# Tuning a minibinder against a Gcp-like domain

The target is a Gcp-like domain-containing protein from the Microgenomates group. Its site is a largely helical surface, with nonpolar patches bordered by loops and charged side chains.

Target sequence: MRLYIDTSDAEKVEVVLKKDSQEIDTKVAKNRYGSQVLLYLITDLLKMNTLEFRDLKEIEVNTGPGSFTGLRVGVSVANALGLALNILVNGKKQEVNLRYT

Starting minibinder, 79 residues: STLSKAEQRRLLRRETRQNRRDFKRAMKYEFADLRGILKEEALAGKIKPVEEYFKRRGVRFVKQNKAFYRRNRAAIDNQ

Modelled complex:
């Protein structure tokens, strides 16, 4: 299972669960800068699909363009999960950084 | 825009400080959630590496304000 995180919009957080190339489920919440909601949405998305965090094999995260603060939150959570779960983030073992546009 | 270069620099510095404060505020609660997840997933040994990752980014663990946390969760659930 792969998890996609998009916090590029200052007022919206989107998380997508994927199997191979297919989107399995999506959760979206309105919240400014993605604060305090991202890991809650991820946990809820996994629970609704009877999955645990250990079932994740890769994380994808939007690195830009978009809201600077929102993107930093999403990238930081993605990198921390990659580190904790020992999985790739955007296909890399290293930290993913924001792109400037 | 009619702003001078000095005014542009001041606005950029203010916006940068504001963004940094917003990021730290948002991340302290995300970090608290992640720490709880790591304990539940039997990944307690990864808590220190994750703490160091956040420390390098200016984010330290603080105990959540439970009242604020509950209001934020309720607002999300009511969407």
């Amino acid at each position: 299972m792969r998890l996609y995180i998009d916090t590029s919009d200052a007022e919206k957080v989107e998380v997508v669960l994927k199997k191979d190339s297919q989107e399995i489920d999506t959760k979206v919440a309105k919240n400014r800068y993605g604060s305090q909601v991202l890991l809650y949405l991820i946990t809820d998305l996994l629970k609704m699909n009877t999955l645990e965090f250990r079932d994740l094999k890769e994380i994808e995260v939007n690195t830009g363009p978009g809201s600077f603060t929102g993107l930093r939150v999403g990238v930081s959570v993605a990198n921390a999960l990659g580190l904790a779960l020992n999985i790739l983030v955007n296909g890399k073992k290293q930290e993913v950084n924001l792109r400037y546009t | 825009s009619t702003l001078s270069k000095a005014e542009q620099r001041r606005l950029l510095r203010r916006e940068t400080r504001q963004n940094r404060r917003d990021f730290k505020r948002a991340m302290k609660y995300e970090f608290a959630d992640l720490r709880g997840i790591l304990k539940e997933e039997a990944l307690a040994g990864k808590i220190k590496p994750v703490e160091e990752y956040f420390k390098r980014r200016g984010v330290r663990f603080v105990k959540q304000n439970k009242a604020f946390y509950r209001r934020n969760r309720a607002a999300i659930d009511n969407q």

The binder's first helix runs past target Val73, Leu39 and Phe53, while its second meets target Ser76, Ala80 and Glu95. All structures, and every shift in binding up or down, come from computation and have not been checked by experiment. Each round alters the parent sequence, meaning the best design so far, and is compared with it.

## Round 1

Met27→Trp with Asn72→Tyr is predicted to diminish binding sharply. In the parent sequence, binder Met27 rests on target Val73, Ser76 and Val77, and binder Asn72 hydrogen-bonds to target Gln36. Bulky rings may fit these places poorly, but the variant has no reliable bound structure to show it. The starting design stays.

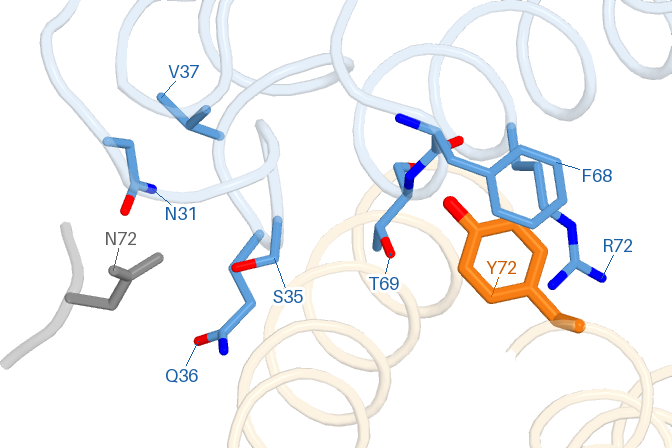
Asn72→Tyr overlaid on the earlier pose near target Gln36 and Val37, with the old side chain gray, the new one orange and target residues blue. Here and below, any dashes link polar atoms that lie close in one sampled model; some don't hold up in repeat predictions, and the text doesn't count them.

## Round 2

Together, Phe23→Ser, Ile37→Val and Leu38→Lys are predicted to diminish binding greatly, and are dropped. Binder Phe23 normally covers target Arg72, Val73 and Ser76, while binder Ile37 meets target Leu39 and Phe53, and binder Leu38 meets target Ala84. The variant cannot be placed with confidence, plausibly because the first helix loses so much nonpolar surface.

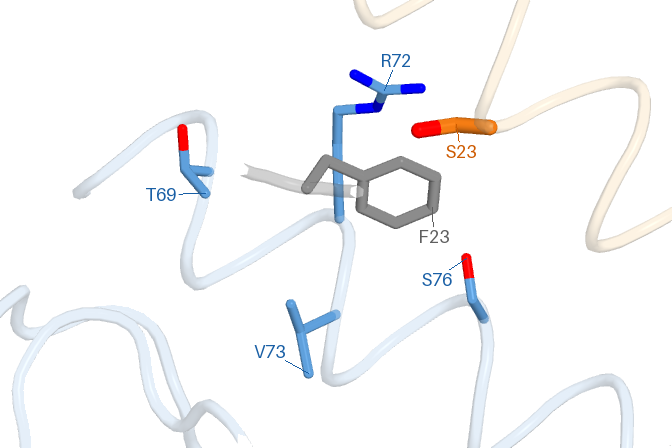
Phe23→Ser superimposed on the earlier pose, beside target Arg72, Val73 and Ser76.

## Round 3

Ala26→Ser, Glu41→Lys and Arg57→Trp are predicted to boost binding greatly, and all enter the parent sequence. Binder Ser26 hydrogen-bonds to target Ser35 and touches Val73. Binder Lys41 turns a like-charge encounter with target Glu52 into a salt bridge.

Binder position 57 trades its salt bridge with target Glu95 for ring packing against target Arg72 and Ser76. Binder Arg60 takes up that bridge and binder Phe61 settles against target Phe68 and Arg72, although contacts farther along the second helix disappear. Both charge matching and new packing could contribute.

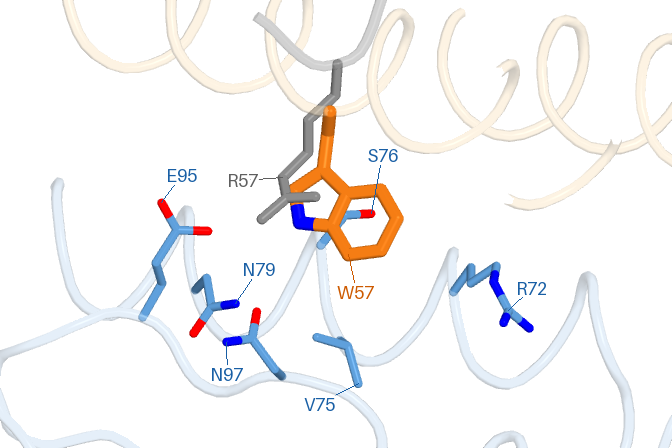
Arg57→Trp among target Arg72, Val75, Ser76 and Glu95.

## Round 4

With Tyr53→His and Gln64→Glu, the prediction is a boost in binding, so both are carried forward. Binder His53 stays against target Asn79 and Ala80, but hydrogen-bonds to the target's Ser76 backbone where tyrosine bonded to Asn79. Binder Glu64 converts a hydrogen bond with target Arg72 into a salt bridge.

Elsewhere, binder Lys46 reaches the backbone of target Leu83, and binder Arg56 replaces Arg60 as the partner of target Glu95. The smaller ring, the added charge or both may be responsible.

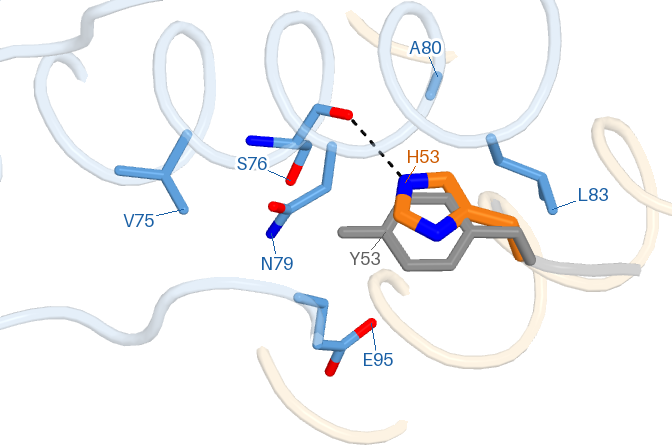
Tyr53→His beside target Ser76, Asn79 and Ala80.

## Round 5

Ser26→Ala, His53→Tyr and Glu64→Asp are predicted to diminish binding, leaving the parent sequence in place. Binder Ala26 still touches target Val73, and binder Asp64 still pairs with target Arg72. However, the binder's hydrogen bonds to the target backbone at Ser76 and Leu83 vanish. This fits a preference for histidine at binder position 53 without isolating it.

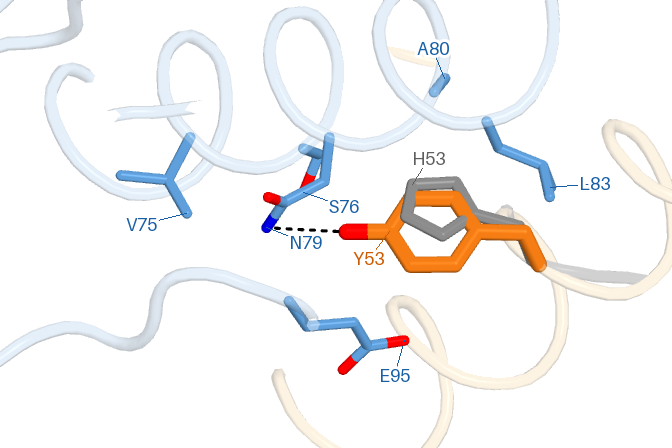
His53→Tyr with target Ser76, Asn79, Ala80 and Glu95.

## Round 6

Asp33→Thr and Leu43→Trp leave predicted binding about level, and neither is kept. Binder Thr33 retains target Leu39 and adds Tyr40. Binder Trp43 spreads over target Phe53, Arg54 and Leu85, where leucine only grazed the surface. A larger footprint evidently need not improve the prediction.

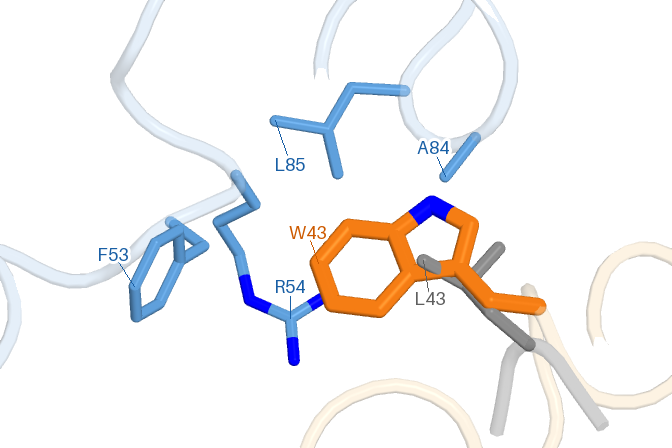
Leu43→Trp near target Phe53, Arg54 and Leu85.

## Round 7

Pairing Phe54→Thr with Glu64→Val is predicted to diminish binding severely, and the pair is discarded. No dependable complex emerges. The changes remove the ring lying on target Ala80 and the charge facing target Arg72. Both new residues also branch close to the backbone, which tends to destabilize helices.

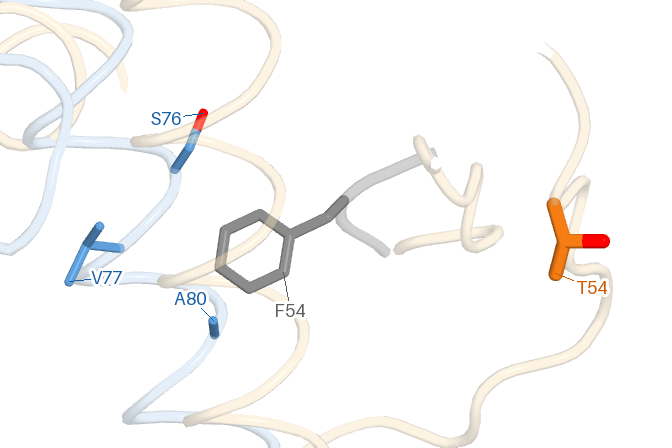
Phe54→Thr overlaid on the earlier pose, near target Ser76, Val77 and Ala80.

## Round 8

Gln18→Tyr, Asp22→Lys and Phe68→Tyr are predicted to diminish binding steeply, so the parent sequence stands. Binder position 18 still has no stable partner, binder Lys22 leans on target Thr69, and binder Tyr68 keeps the contact with the target's own Phe68. Binder Lys46 loses its bond to target Leu83, but the contacts do not clearly explain so large a drop.

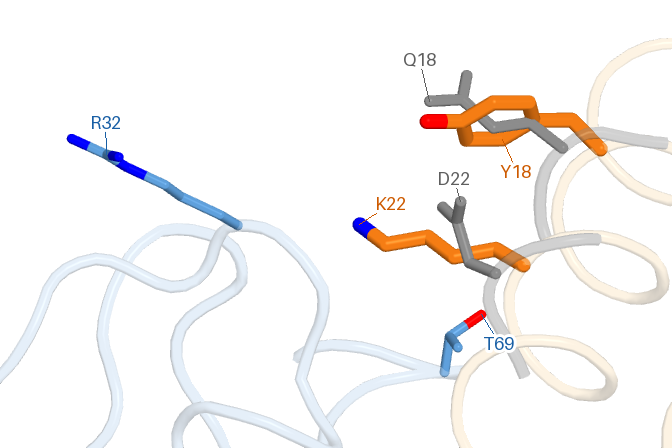
Asp22→Lys and Gln18→Tyr, shown with target Arg32 and Thr69.

## Round 9

After Asp22→Asn and Glu64→Ala, predicted binding is essentially unchanged, and the parent sequence is retained. Binder Asn22 meets target Tyr33, while binder Ala64 touches target Phe68 and gives up the salt bridge to target Arg72. That bridge therefore seems dispensable here, though new contacts, including binder Arg60 with target Glu95, may compensate.

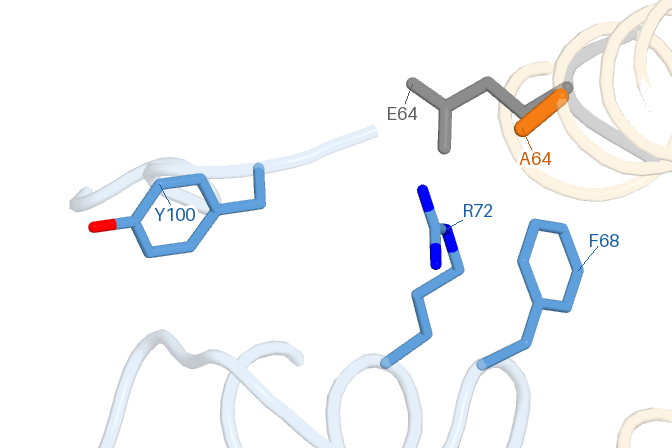
Glu64→Ala with target Phe68, Arg72 and Tyr100.

## Round 10

Arg25→Glu, Tyr29→Glu and Arg60→Lys make no appreciable difference to predicted binding and are not adopted. Binder position 25 only skims the target before and after, while binder Glu29 makes fuller contact with target Gln36. Binder Lys60 preserves the hydrogen bond to target Asn97. These peripheral positions appear tolerant.

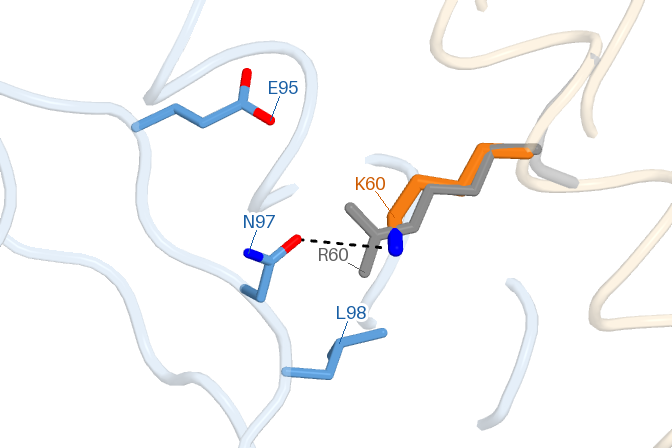
Arg60→Lys beside target Glu95, Asn97 and Leu98.

## Round 11

The combination of Asn19→Ile, Phe54→Leu and Arg71→Tyr is predicted to diminish binding greatly and is set aside. Binder Ile19 touches target Phe68 but cannot supply the side-chain hydrogen bond to target Thr69. Binder Leu54 meets target Ser76 instead of Ala80, which also loses contact with binder Leu34. Binder position 71 remains without a steady partner, so suspicion falls mainly on the other two changes.

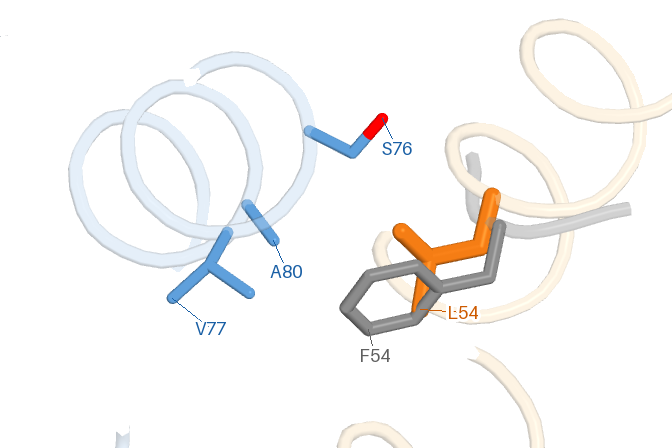
Phe54→Leu near target Ser76, Val77 and Ala80.

## Round 12

Phe54→Ser and Asn65→Val are predicted to diminish binding drastically, and the parent sequence holds. The original side chains lie against target Ala80 and Phe68, respectively, while the variant's placement is uncertain. Threonine, leucine and serine at binder position 54 all accompany large losses, suggesting that the ring matters, although it is never replaced alone.

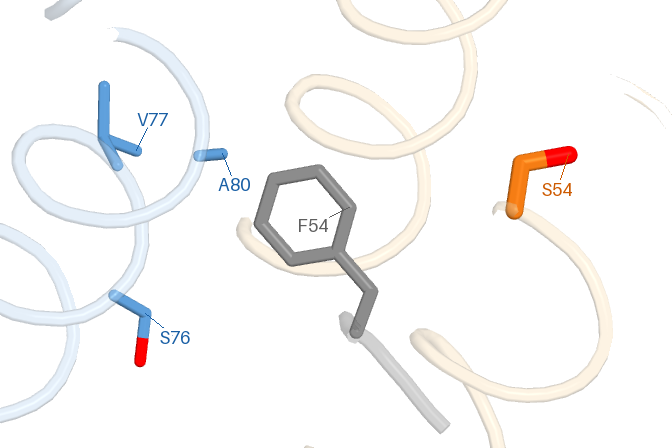
Phe54→Ser superimposed on the earlier pose, with target Ser76, Val77 and Ala80.

## Round 13

For Tyr29→Val, Lys46→Asn and Glu64→Met, the prediction is greatly diminished binding, with no trustworthy bound arrangement. None is kept. Binder positions 29 and 64 tolerate other substitutions, which tentatively points to binder Lys46. Asparagine may be too short to lie along target Ala84 and reach the Leu83 backbone.

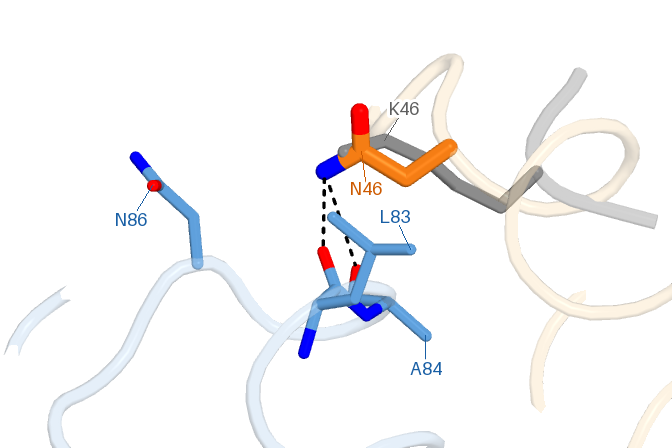
Lys46→Asn beside target Leu83, Ala84 and Asn86.

## Round 14

Asn19→Ser, Leu38→Gln and Lys41→His are predicted to diminish binding sharply and go no further. Binder Ser19 maintains the hydrogen bond to target Thr69. In contrast, polar Gln38 on the binder leaves target Ala84, and binder His41, probably uncharged, forms no salt bridge with target Glu52. These losses at the end of the first helix are the likelier causes.

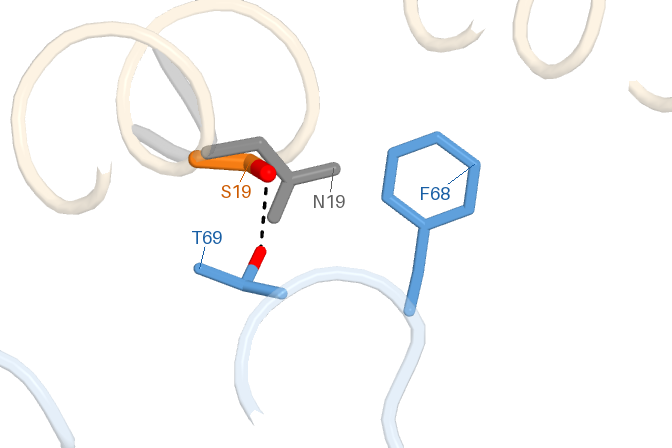
Asn19→Ser with target Phe68 and Thr69.

## Round 15

Introducing Phe23→His and Phe68→Val is predicted to diminish binding heavily, so both phenylalanines stay. Binder Phe23 covers target Thr69, Arg72 and Val73, whereas the smaller, more polar histidine merely brushes Arg72. Binder Ser26 and Met27 also lose target Val73, suggesting that this stretch of helix loosens. Binder position 68, shifting from target Phe68 to Tyr100, may contribute too.

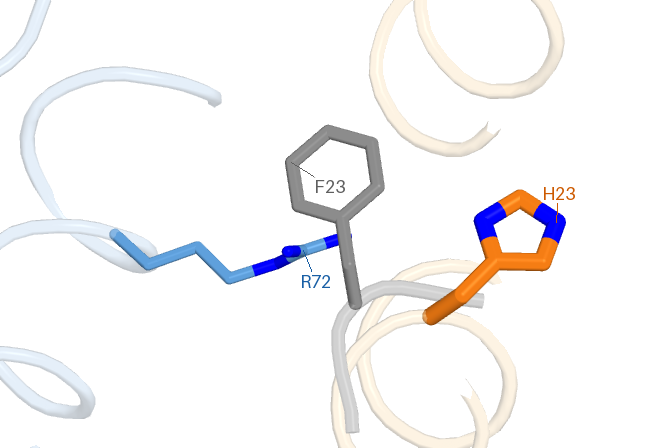
Phe23→His near target Arg72, with the old binder overlaid on the new pose.

## Round 16

Phe61→Asn, Glu64→Met and Asn65→Phe are predicted to diminish binding greatly and are rejected. Binder Phe61 spans target Phe68, Thr69 and Arg72, but asparagine scarcely reaches Arg72. Binder Met64 touches that arginine without a salt bridge, and binder Phe65 stays on target Phe68. Binder Asn19 and Lys46 also lose their hydrogen bonds. The missing ring at position 61 is a plausible cause, apparently not offset by the new one at 65.

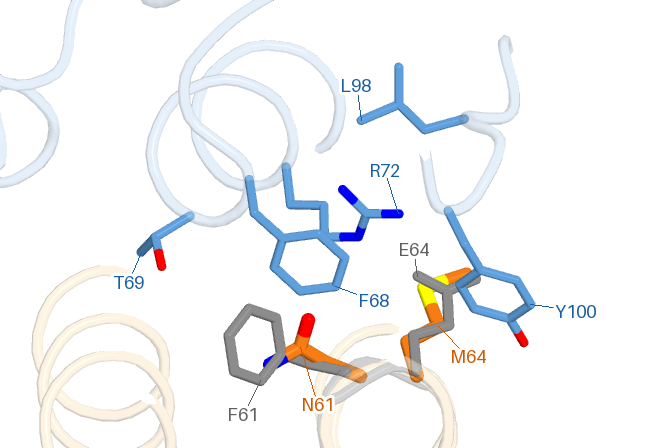
Glu64→Met and Phe61→Asn among target Phe68, Thr69 and Arg72.

## What this target wants from a binder

The best design comes from round 4. It carries Ala26→Ser, Glu41→Lys, Tyr53→His, Arg57→Trp and Gln64→Glu, and is predicted to bind far better than the start.

Final sequence: STLSKAEQRRLLRRETRQNRRDFKRSMKYEFADLRGILKEKALAGKIKPVEEHFKRWGVRFVKENKAFYRRNRAAIDNQ

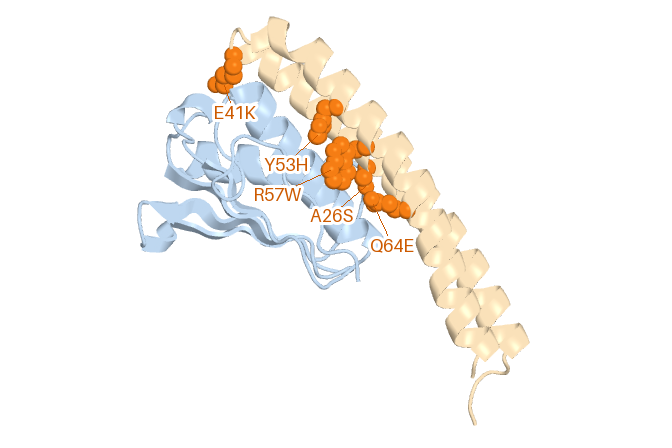
The whole final complex, with the target pale blue, the binder pale orange and side chains that differ from the start as orange spheres.

The predictions favor an aromatic core on the binder: Phe23 and Phe61 around target Thr69 and Arg72, Phe54 on target Ala80, and Trp57 on target Val75 and Ser76. Nonpolar binder Met27, Leu34, Ile37 and Leu38 extend that surface.

Around the core, they favor a positive side chain at binder position 41 facing target Glu52, and hydrogen bonds from binder Lys46 and His53 to the target backbone. Binder Asn19 bonds to target Thr69, and binder Glu30, never varied, bonds to the backbone of target Leu38 and Leu39. Binder Glu64 suits target Arg72 but appears replaceable.

The predictions argue against small or polar replacements at binder positions 23, 54 and 61, polar ones at 38, and possibly extra bulk at 27. Because every round combines changes, each of these preferences remains an inference.